The target is the translational regulator CsrA from Thermotoga petrophila.

Target sequence: MLVLTRRVGEKIVIGEDIVITVLKIEGNSVKIGIEAPRHVKILREELYEELKSENIKASEVSKDDLKGVLKNDKGYKGPGTSS

Starting antibody Fv, numbered sequentially along each chain: VH: EVQLVESGGGLVKPGGSLRLSCAASGFTFDVHTMHWVRQTPEKRLEWVATINSIGNGKYFPDSVKGRFTISRDNAKNSLYLQMNSLRAEDTAVYYCAREQENEGYTSDSGMDVWGQGTTVTVSS VL: DIVMTQTPLSLSVTPGQPASISCKSSQRLLEYPKDLALNWYLQKPGQSPQLLIYYVSNRASGVPDRFSGSGSGTDFTLKISRVEAEDVGVYYCMQDLHYPRTFGGGTKVEIK

All structures here are modeled, so every effect on binding is a prediction rather than a measurement.

The first variant, VL Y99→D, leaves predicted affinity about the same. The tyrosine in CDR-L3 rests against target R38, and aspartate keeps that contact while adding a salt bridge. The binder also moves, however, and VH E101 loses its salt bridge to target K31, which may offset the new one. The starting design remains the current lead.

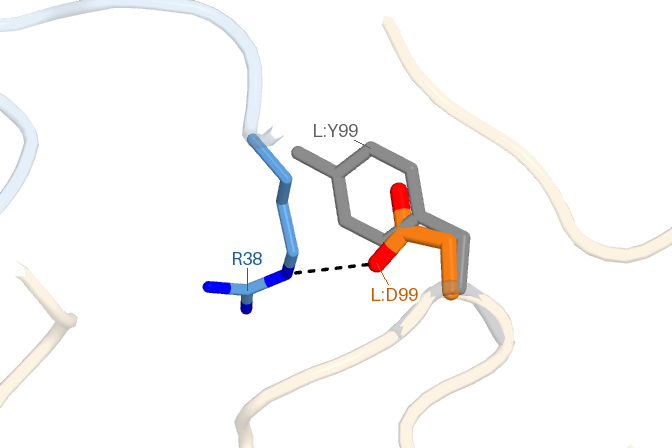
VL Y99→D beside target R38, with the old binder laid onto the new pose, the old side chain gray, the new one orange and the target blue. Dashes in these pictures mark polar contacts in a single prediction; the text follows the consensus of the predictions, so the two can differ.

VH Q100→E is computed to be neutral. Neither glutamine nor glutamate at this CDR-H3 position holds a steady contact with the target, so the added charge has no lasting partner there. The swap is not kept.

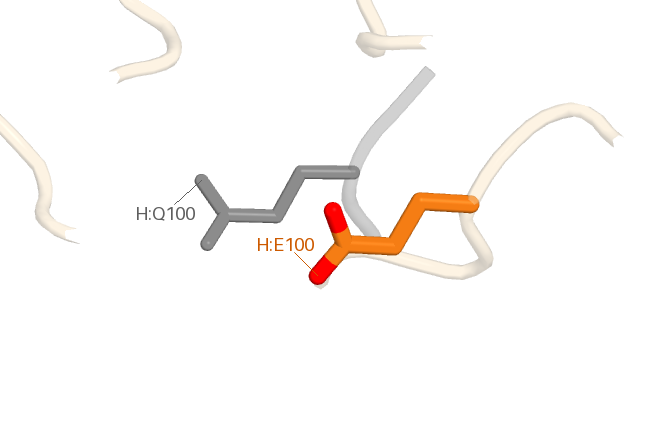
VH Q100→E, with no target residue near enough to draw.

With VH E101→I + VH D108→P, predicted binding hardly changes. These CDR-H3 swaps remove salt bridges to target K31 and R38, respectively. In their place, isoleucine grazes target L23 and proline lies against R38. The bridges therefore seem either dispensable or compensated for, and the current lead stays.

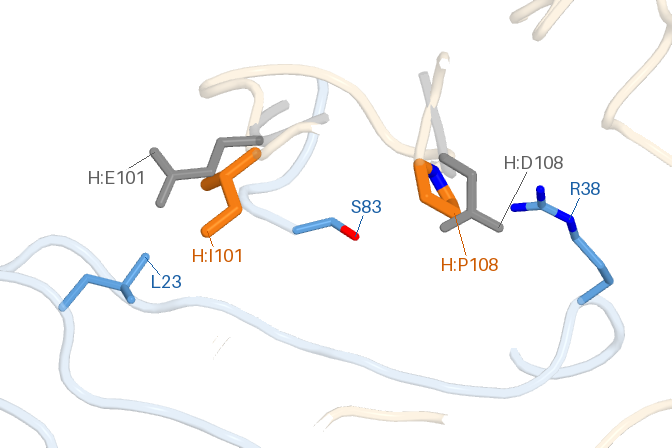
VH E101→I + VH D108→P near target L23 and R38, with the old binder overlaid on the new pose.

VH T106→S + VL P33→G is expected neither to help nor to hurt. In CDR-H3, serine retains threonine's contact with target L43 and also meets I42. In CDR-L1, glycine gives up proline's nonpolar contacts with target L47 and L51 and only brushes N55. Gains elsewhere, including a salt bridge from VH E99 to target R38, may balance that loss. Neither swap is retained.

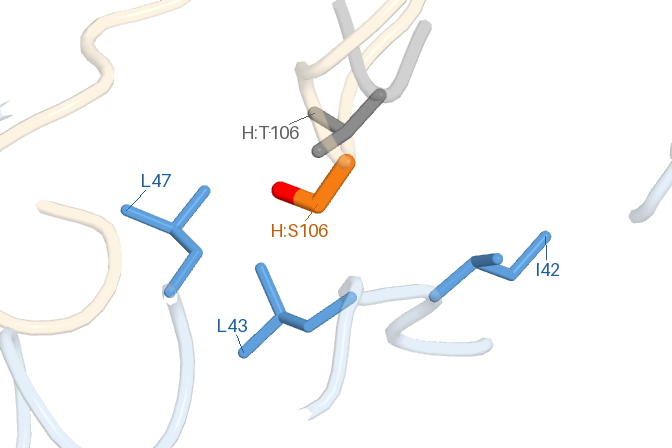
VH T106→S with target I42, L43 and L47.

The variant VH Y105→H + VL Y99→D is predicted to bind more tightly. The CDR-H3 tyrosine has no steady target contact, whereas histidine hydrogen-bonds to target R44 and sits against both R44 and L47. VL D99 again forms a salt bridge with target R38. Since the aspartate alone is neutral, the gain probably requires the histidine, either by itself or in concert with it. This variant becomes the current lead.

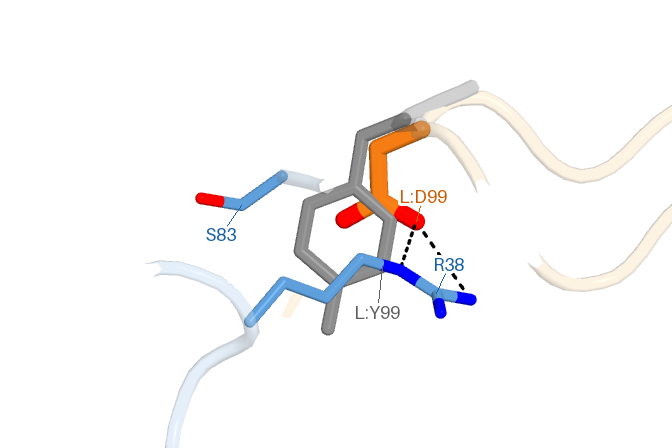
VL Y99→D with target R38 and S83.

Predicted affinity is higher with VH N56→S. Both asparagine and serine at this CDR-H2 position hydrogen-bond to the backbone of target E16, so that bond does not explain the difference. The binder settles differently, and nearby VH I54 now reaches target V13. A shorter side chain may permit a closer fit in this setting. The swap joins the current lead.

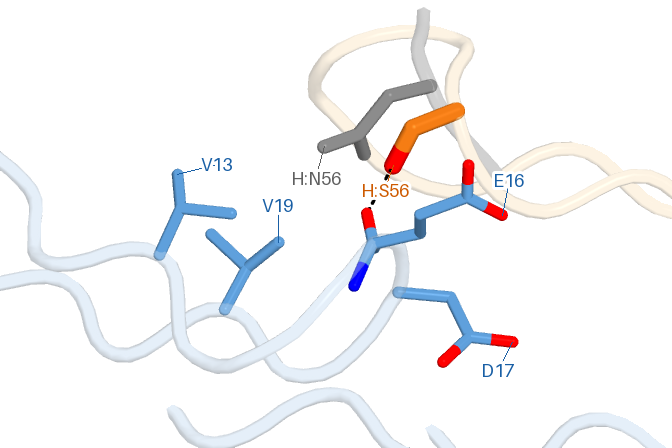
VH N56→S among target V13, E16, D17 and V19.

VL Y32→V + VL D99→V is computed to be unfavorable. The CDR-L1 tyrosine leans on target L51, while its smaller replacement meets K77 instead. Valine at VL 99 still touches target R38 but cannot pair with its charge. Either loss could matter, and both swaps are dropped.

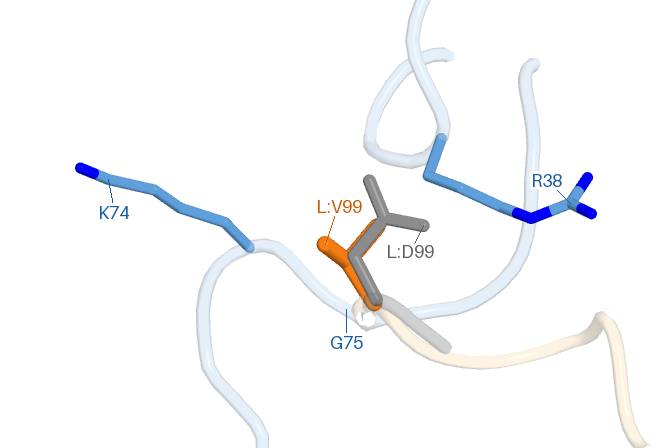
VL D99→V near target R38, K74 and G75, with the old binder overlaid on the new pose.

For VH I54→L + VL Y32→W + VL D99→M, predicted affinity is level with the current lead, which stays. Leucine keeps isoleucine's contacts with target V13 and V19 but loses K11, and methionine lets go of target R38. Tryptophan preserves the contact with target L51 and spreads onto K41 and L43. Its broad ring may help make up for the missing salt bridge, as may a new hydrogen bond from VH S107 to target R38.

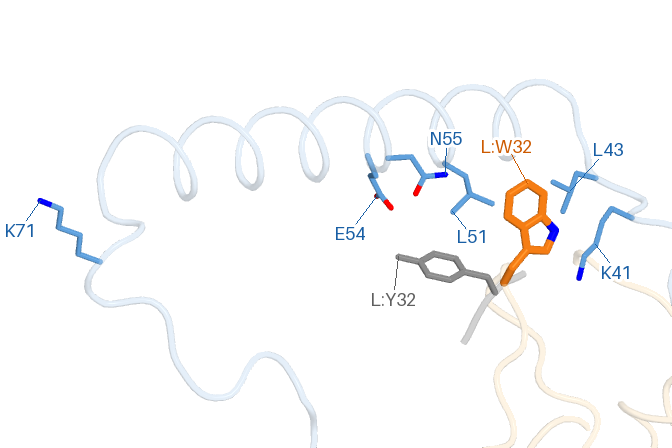
VL Y32→W with target residues including K41, L43 and L51.

VH S56→Y + VH E99→Y gives a poorer predicted binder. Tyrosine at VH 56 lies against target E16 without serine's hydrogen bond to its backbone. Tyrosine at VH 99 hydrogen-bonds to target R38, where glutamate has no steady partner. Accommodating two large rings may disturb the fit, since VH V31 leaves target T21 and VH I54 leaves target K11. The pair is set aside.

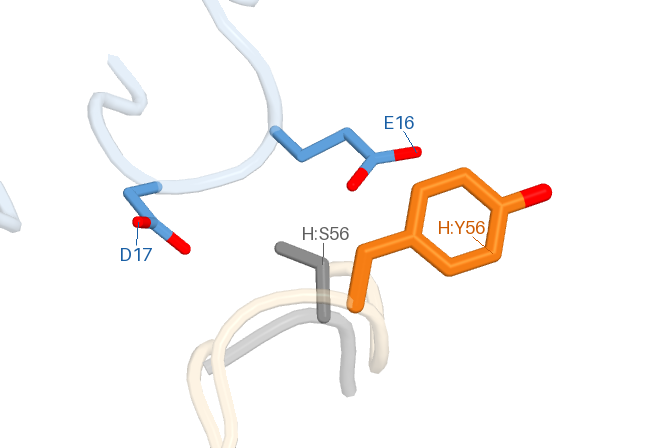
VH S56→Y beside target E16 and D17.

VL K34→G makes little difference to predicted binding and is not kept. Removing this CDR-L1 lysine removes a salt bridge to target E50. Such bridges often contribute little because water competes for both charges, though new contacts from VH T33 to target P79 and G80 could also mask a cost.

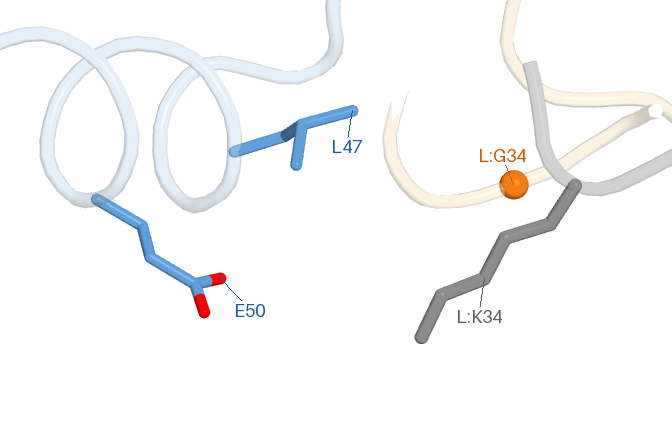
VL K34→G with target L47 and E50.

The variant VH V31→D + VH H105→E is predicted to bind more weakly. In CDR-H1, aspartate gains a salt bridge to target K11 and stays against L23, but loses valine's contact with T21. Glutamate forms a salt bridge with target R44 in place of histidine's hydrogen bond, and loses L47. The new ion pairs may not repay the lost packing and the cost of stripping water from the charges. The current lead is unchanged.

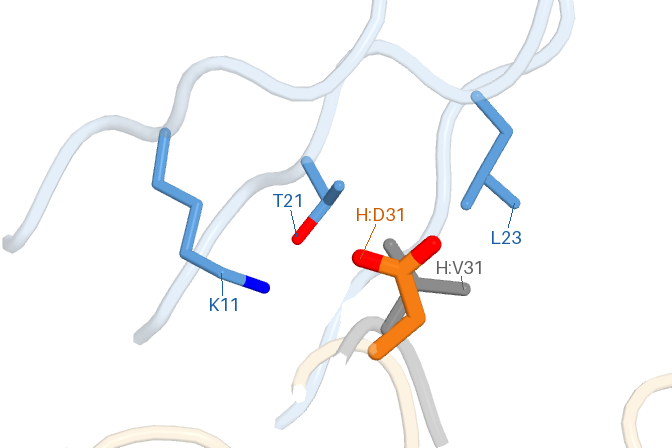
VH V31→D with target K11, T21 and L23.

VH S56→R + VL K34→L is computed to be roughly neutral. Arginine touches target E16 but forfeits the backbone hydrogen bond. Leucine trades the salt bridge with target E50 for nonpolar contacts with L47, L70 and Y76. A loss at one site could be hiding a gain at the other, and neither swap goes forward.

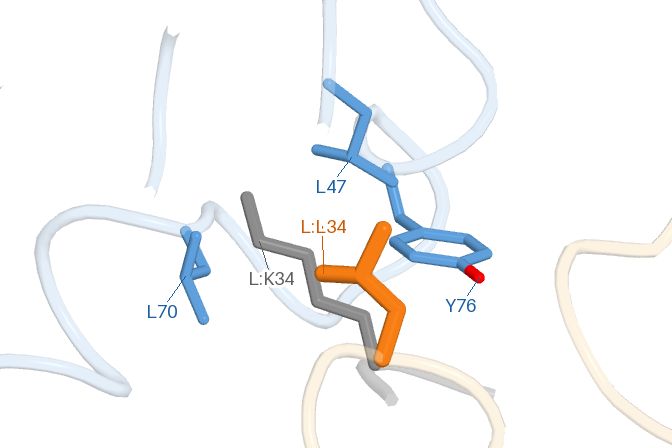
VL K34→L near target L47, L70 and Y76, with the old binder overlaid on the new pose.

Predicted affinity holds steady with VH S56→N + VL P33→G. Asparagine keeps the bond to the backbone of target E16, while glycine replaces proline's contact with target L47 with scattered, glancing ones. VH I54 loses target V13, consistent with serine encouraging that contact. Yet undoing the serine swap carries no net cost here, perhaps because the repositioned binder gains a salt bridge from VH E103 to target R44. The current lead keeps its serine and proline.

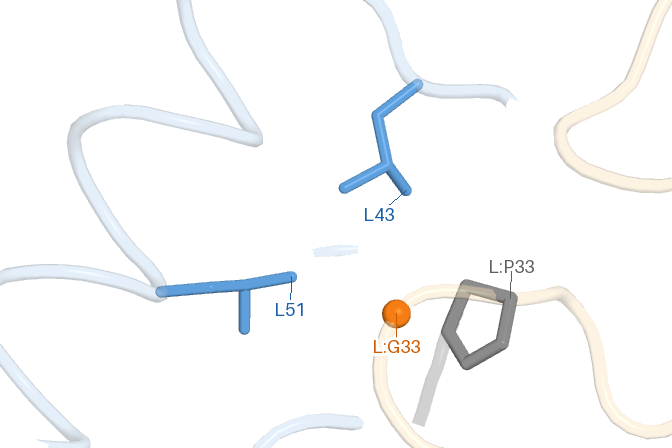
VL P33→G near target L43 and L51, with the old binder overlaid on the new pose.

VH Y59→W yields a comparable predicted binder. The CDR-H2 tyrosine hydrogen-bonds to target D17. Tryptophan instead lies along target P37, P79, G80 and T81 and bonds to the backbone of G80. These added contacts are mostly with the C-terminal tail, which may be too flexible to offer much support. Tyrosine stays.

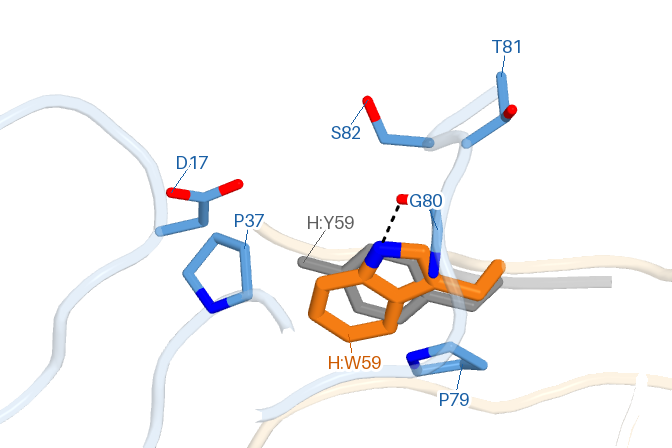
VH Y59→W with target D17, P37 and P79 through S82.

VH E101→I + VH N102→V + VH D108→P is expected to help. In the current lead, VH E101 only grazes target L23 and VH D108 only grazes target R38. Isoleucine makes fuller contact with L23, a natural match between hydrophobic side chains, while valine, like the asparagine it replaces, has no steady target contact, and neither does proline.

The isoleucine and proline swaps are neutral as a pair in the starting design, where they cost salt bridges that are already absent here. That difference may matter, or valine and proline may favor a suitable CDR-H3 shape, so no single swap can take the credit. All three are carried forward.

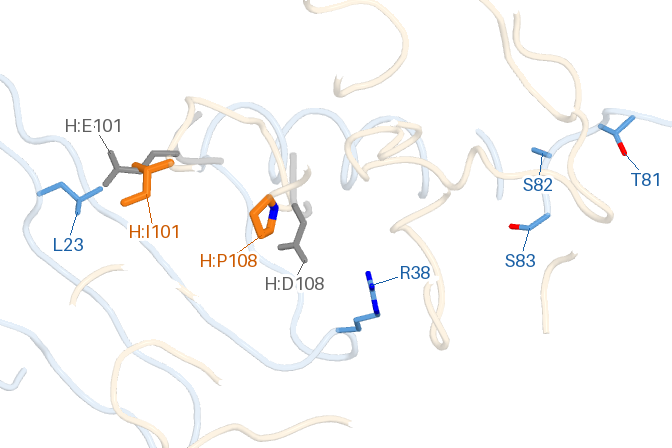
VH E101→I and VH D108→P with target residues including L23 and R38.

The best design overall combines VH N56→S + VH E101→I + VH N102→V + VH Y105→H + VH D108→P + VL Y99→D. It is a far better predicted binder than the starting design, although confidence in its modeled interface is only moderate.

Final sequence: VH: EVQLVESGGGLVKPGGSLRLSCAASGFTFDVHTMHWVRQTPEKRLEWVATINSIGSGKYFPDSVKGRFTISRDNAKNSLYLQMNSLRAEDTAVYYCAREQIVEGHTSPSGMDVWGQGTTVTVSS VL: DIVMTQTPLSLSVTPGQPASISCKSSQRLLEYPKDLALNWYLQKPGQSPQLLIYYVSNRASGVPDRFSGSGSGTDFTLKISRVEAEDVGVYYCMQDLHDPRTFGGGTKVEIK

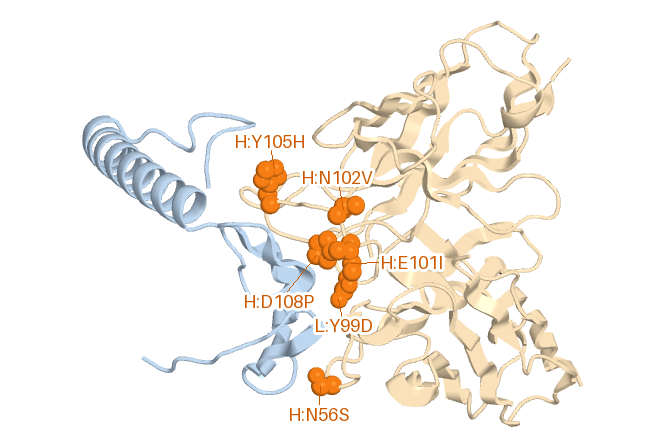
The final complex, with the target pale blue, the binder pale orange and side chains that differ from the start as orange spheres.

Against CsrA, the predictions favor polar anchors with nonpolar packing beside them. Along the target's strands, VH T33 and VH S53 hydrogen-bond to E35, and VH S53 and the backbone of VH D30 engage K11, though no variant tests these positions. Hydrophobic side chains suit the neighboring sites: VH V31 on target T21, VH I54 on target V13 and V19, and VH I101 on target L23. At VH 56, the preference is for a small serine that bonds to the backbone of target E16.

Elsewhere, the favored combination is histidine at VH 105, joining VH E103 at target R44, and aspartate at VL 99, joining VL D96 at target R38. The rings of VL Y32 and VL P33 cover the target's helical L47 and L51.

The combinations predicted to hurt are valines at VL 32 and 99, tyrosines at VH 56 and 99, and acidic residues at VH 31 and 105. An extra salt bridge or more contact with the target's tail does not reliably raise predicted affinity, so weigh each new contact against the packing and hydrogen bonds it displaces.